# A helical minibinder against an Arm DNA-binding domain

Our target is an Arm DNA-binding domain-containing protein from Acetobacteraceae: MHPVEEAIPRISKRIIATLQPAEKDYIVSDDQVAGFALRVWPSGRMSYVVHYRSNGRFRRYTIGHHGPWTADKACDEAIKILAQRSGRAHPTPGRSFPSACGG

Our starting binder has 92 residues: SRRERIEREQDEFFARTFRKVVKKALDSGFTERSARRIANNIAVQVYYWATGDEDEGEERSLSPEATRSIDEVVDELIDLMFKLYREWRRRR

Co-folded model of the target and the binder:
């Protein structure tokens, strides 16, 4: 018996191909880098974003559009941005923050 | 201060949304790990809908009307995310 399949996968070209636009924009988070996500617009356009907390507020920074940016490049950029801008005032259980995007 | 109150209201809204989605995902057969990731996605998204859709966000207090409108949409987001997650499991 195989265990139940793991949670939301990391953002990849294959996963991106399954995404469908909706009436409102939505995000799909990355399994590896907390805060790294892909924003899907109703038009079908997609942007890589990073969410973080600064001065007690949630913030969103747009890295770039999917196409000119690849998932791997955007993930590496997200790690850099999170290292510079994360304003977490207290530890959060279950957090994941790799030094680079691997796997 | 006004900033501290707004921040507390925002934290409360995020936590409430997060807990609601975790429960729904667990009831739908997702693992706890998956449920937390789905809940984080939805809570972050609805938080930005309630406070504005900006890259470097402006501080904004949540209104009761905005909160109720967002609650109605949250179920649609939950359904969408469950659909996507099931699709991803089939594809590997």

The site spans the target's N-terminal loop around I8, a helix and loop around T18 and L19, and strands carrying Y26, I27, S29, H51 and F58. The binder meets it mainly with its second and third helices. Every structure here is computed, and every verdict on binding is a prediction, not a measurement.

## The second and third helices

We begin with R3E, S34E and V44L, which together are predicted to strengthen the association relative to the starting design. Position 3 sheds a positive charge near the target's R57. E34 rests against target E6 and I8 and hydrogen-bonds to the A7 backbone, where serine only grazed, while L44 reaches target F58 as well as H51. Any of these could help, and all three carry forward.

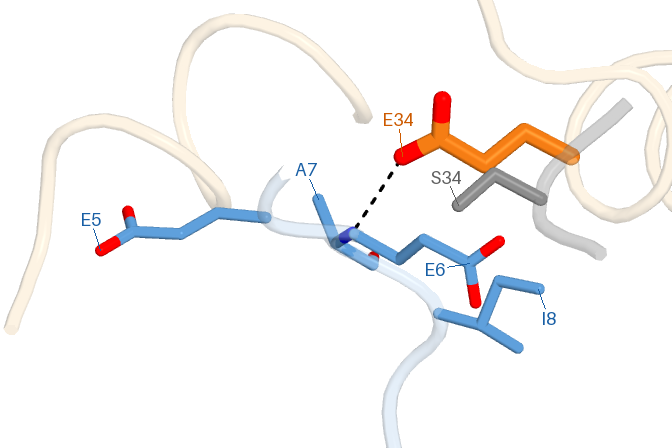
S34E beside target E6, A7 and I8, with the old side chain gray, the new one orange and target residues blue. The close-ups each come from a single predicted structure, whose polar contacts are dashed; the text counts only contacts that most of the models share.

Against the target, the Y47V, W88L and R92Q variant is predicted to perform worse than the best design so far. V47 still touches target F58, and position 92 stays marginal. Leucine at 88, however, loses tryptophan's reach to target L19 and V28 and its hydrogen bond to T18, making it the likeliest culprit.

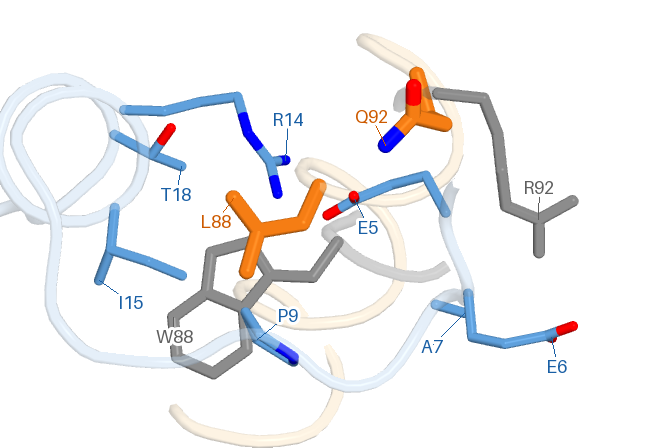
W88L and R92Q near target E6, P9, I15 and T18.

Here's what L84A does: it sharply lowers predicted affinity, and no reliable complex emerges. This third-helix leucine lies against the target's L19, and alanine is probably too small to fill that hydrophobic space.

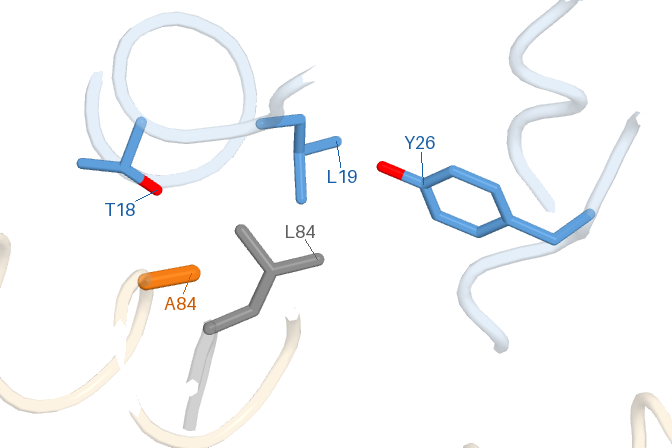
L84A near target T18, L19 and Y26.

Next we model R37T, E58W and R92N, which appear to impair binding. Threonine keeps the contact with target I8 but loses arginine's salt bridge to D31 and hydrogen bond to the D30 backbone. That may explain the decline, since binder positions 58 and 92 contribute little contact either way.

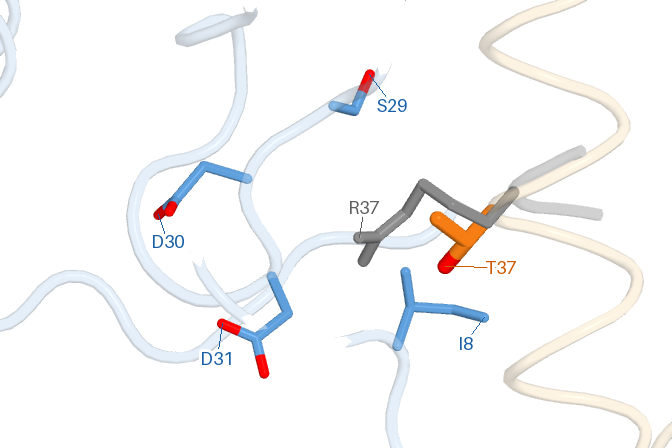
R37T near target I8, D30 and D31.

## The strands around F58 and I27

Applied to the best design so far, Y48F is predicted to favor binding. The ring stays against target H51, F58, R59 and R60, although the hydroxyl's backbone hydrogen bonds disappear. Meanwhile, binder Q45 and Y47 gain bonds to the backbones of target D25 and F58. Perhaps the plain ring lets its neighbors settle better. We keep F48.

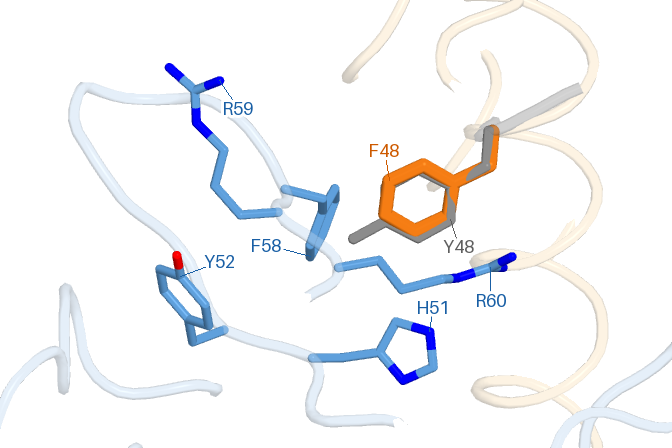
Y48F among target H51, F58, R59 and R60.

If the binder takes on F14I, R33K and Y47D, its predicted engagement is greatly impaired. The pose shifts. I14 loses hold of target F58, and D47 puts a charge beside that ring while dropping the bond to its backbone. K33 keeps the salt bridge to target E6 but not D31. We cannot separate these losses.

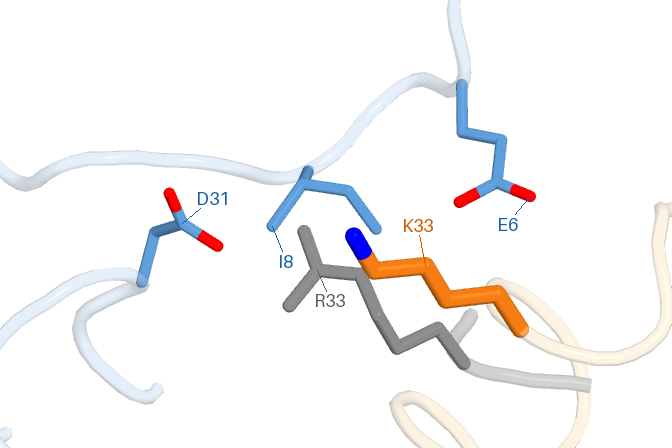
R33K near target E6, I8 and D31.

Relative to the best design so far, R36V, N41G and Q45M greatly weaken the predicted association, leaving no trustworthy pose. R36 has no lasting contact to lose, but N41 hydrogen-bonds to target S29, and Q45 to D25 and R60. Neither glycine nor methionine offers a comparable polar group, and glycine may also loosen the helix.

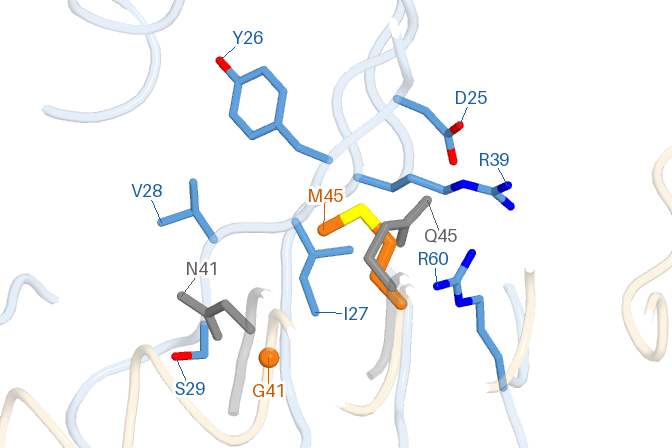
Q45M and N41G, laid onto the earlier design's pose, near target D25, I27, S29 and R60.

## The charged margins

The R33A, R36K and M81I variant performs worse in the model. Alanine gives up salt bridges to target E6 and D31 and contact with I8, and binder T31 and E34 also let go of E6. Position 36 remains uninvolved, while I81 only brushes target Y26. The lost charge pairing is a plausible cause.

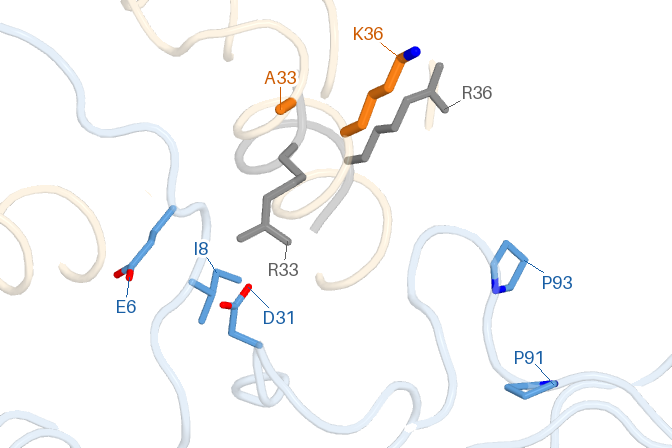
R33A and R36K with target E6, I8 and D31.

What does E76Q do? It leaves predicted affinity about unchanged. Glutamine removes a negative charge near the target's E23 and hydrogen-bonds to K24, but that seems to count for little at this edge. We stay with E76.

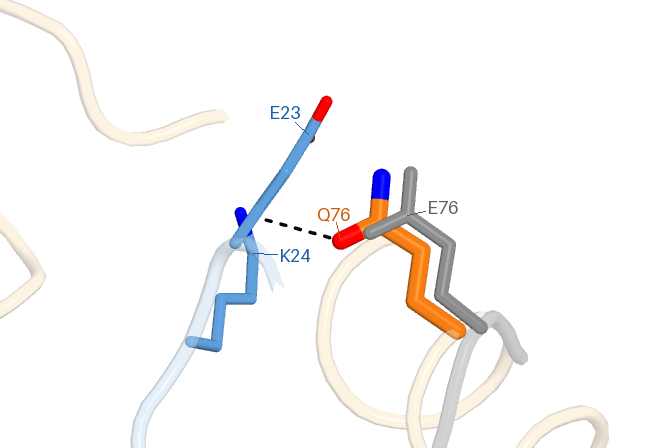
E76Q beside target E23 and K24.

Modeled together, T31M, E54D and M81I appear to impair binding. Methionine loses threonine's hydrogen bond to target E6, and the shorter D54 loses salt bridges to target R39 and R60. I81 still meets target Y26, so the polar losses are the more obvious suspects.

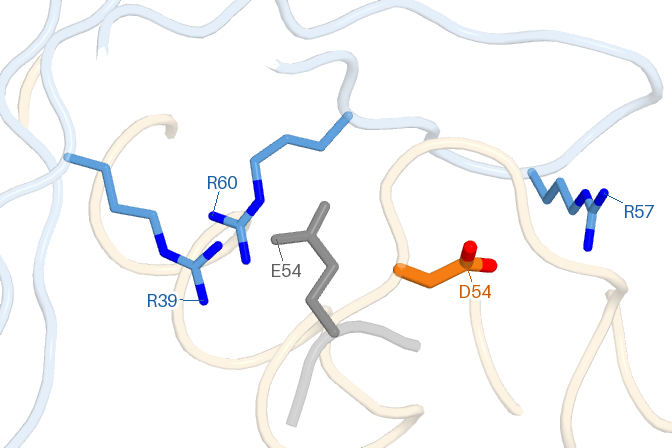
E54D near target R39, R57 and R60.

## Around S29, T18 and Y26

Applied alone, N41D favors binding in the prediction. Like asparagine, aspartate lies against target I27 and hydrogen-bonds to the S29 side chain, but it also bonds to the S29 backbone. A carboxylate accepts hydrogen bonds through both oxygens, which may suit this strand. D41 carries forward.

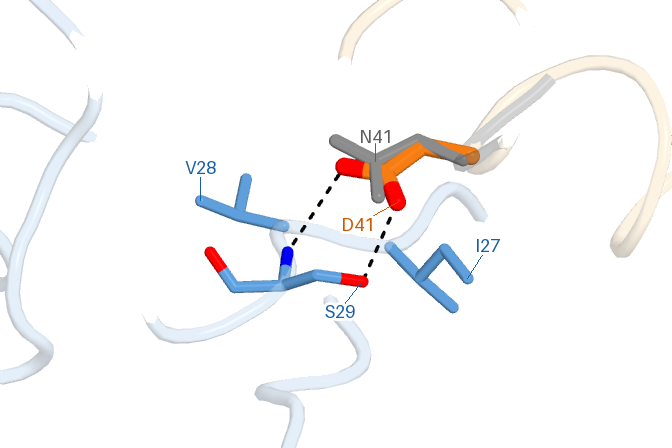
N41D against target I27, V28 and S29.

If the binder takes on E87R, its predicted engagement is preserved. Arginine reaches the target's T18 backbone, where glutamate has no lasting contact. The new bond brings no clear benefit, and E87 stays.

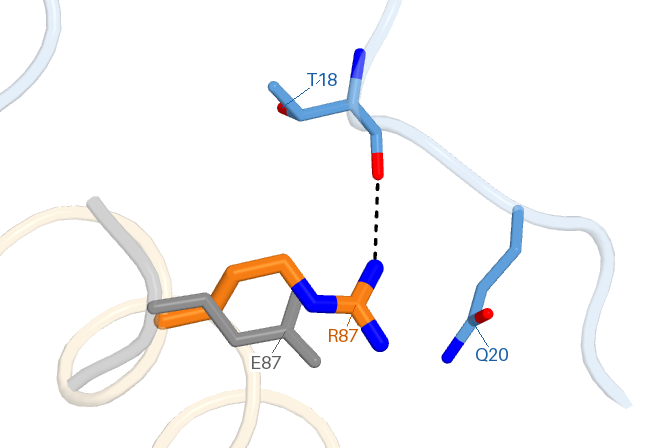
E87R near target T18 and Q20.

Compared with the best design so far, D11Q, E76Q and L80I strengthen the predicted association. Q11, on the first helix, hydrogen-bonds to target R53 and the G56 backbone, where aspartate makes no consistent contact. I80 touches target A22 as well as Y26, and Q76 leans on K24. Since E76Q alone was neutral, the other two are likelier contributors. We keep all three.

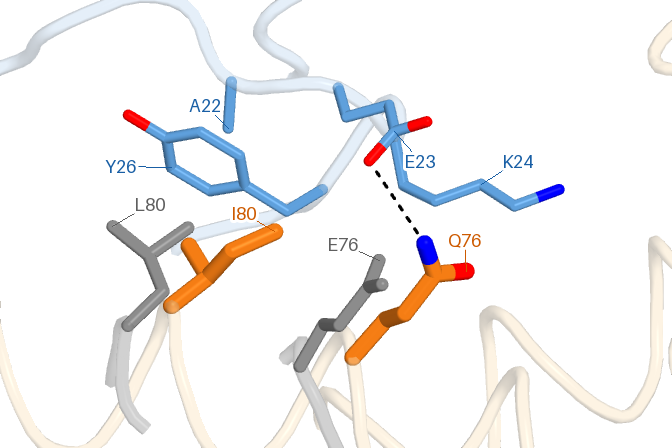
L80I and E76Q near target A22, E23, K24 and Y26.

The E34P, Q45H and I80K variant is predicted to perform worse. Proline loses the bond to the target's A7 backbone and may strain the second helix. H45 retains hydrogen bonds to target D25 and R60 but leaves Y26. K80 gains a bond to the target's Q20 backbone, yet brings a charge beside A22 and Y26. No single cause stands out.

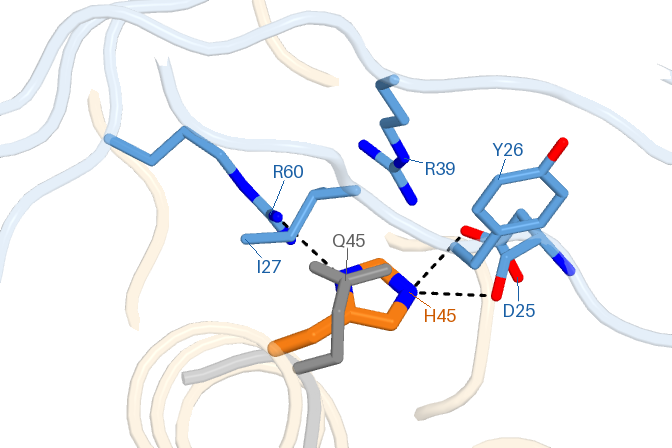
Q45H near target D25, Y26, I27, R39 and R60.

Here's what D41Y, Q45N and E59D do: they lower predicted affinity sharply. The pose shifts, and bulky Y41 trades its bonds with target S29 for one with D31. The shorter N45 loses its bonds to target D25 and R60, while D59 slips off target W41. Side-chain size probably matters along this strand.

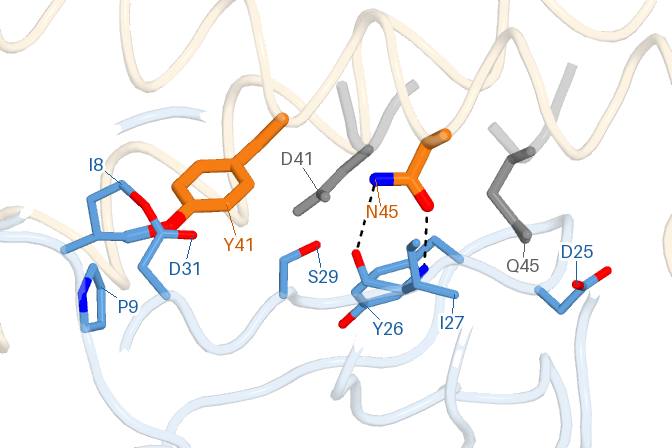
D41Y and Q45N near target D25, I27, S29 and D31.

Now we model the reversal Q76E, which appears to leave binding unaffected. Either side chain rests against the target's K24, again suggesting a tolerant position. We retain Q76.

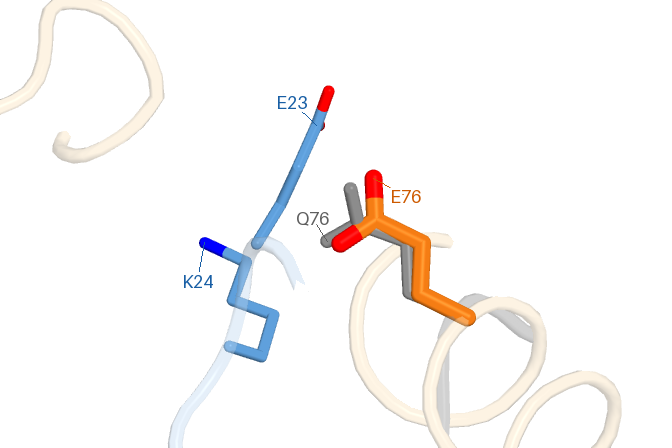
Q76E beside target E23 and K24.

Applied together, F14Y, L84V and E87R are roughly binding-neutral in the model. Y14 keeps a ring against target F58, and R87 just skims target T18 and Q20. V84 loses target L19 but holds Y26, which binder M81 now also touches. Valine may supply enough bulk where alanine did not. These mutations are not kept.

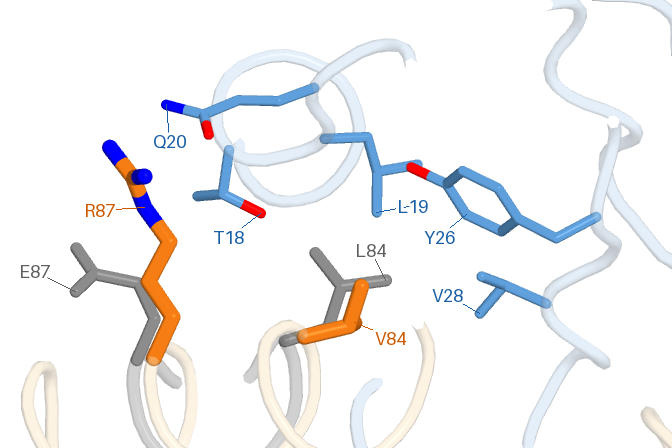
L84V and E87R near target T18, L19, Q20 and Y26.

## The whole interface

The best design overall carries R3E, D11Q, S34E, N41D, V44L, Y48F, E76Q and L80I. It is predicted to bind far better than the start, with a confidently modeled interface: SREERIEREQQEFFARTFRKVVKKALDSGFTEREARRIANDIALQVYFWATGDEDEGEERSLSPEATRSIDEVVDQLIDIMFKLYREWRRRR

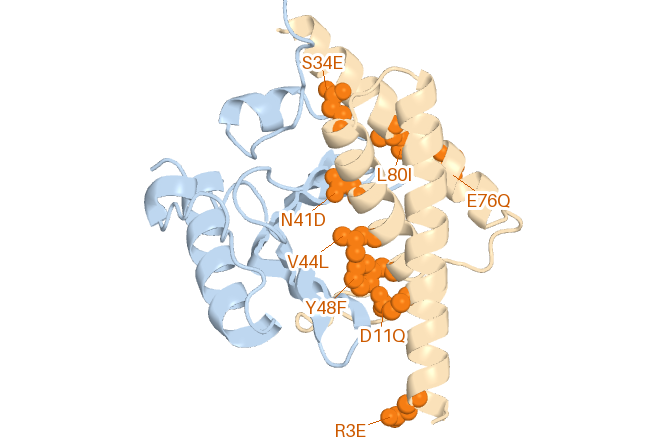
The final complex, with the target pale blue, the binder pale orange and side chains that differ from the start as orange spheres.

So what does this target want? The predictions favor two hydrophobic patches with polar contacts between them. Around target H51 and F58, they favor leucine at binder position 44, phenylalanine over tyrosine at 48, and aromatic rings at 14 and 47. Across target P9, I15, L19 and Y26, they favor tryptophan at 88, a branched hydrophobic residue at 84 and isoleucine at 80.

Between the patches, they favor aspartate at 41 for target S29 and glutamine at 45 for target D25 and R60. Arginines at 33 and 37 suit the target's acidic E6 and D31, while E34 and Q11 add backbone hydrogen bonds. Binder positions 76 and 87 look tolerant.

The predictions argue against alanine at 84. More tentatively, because these mutations came in groups, they disfavor shrinking the rings at 14, 47 and 88, placing glycine or tyrosine at 41, and removing the salt bridges at 33, 37 and 54.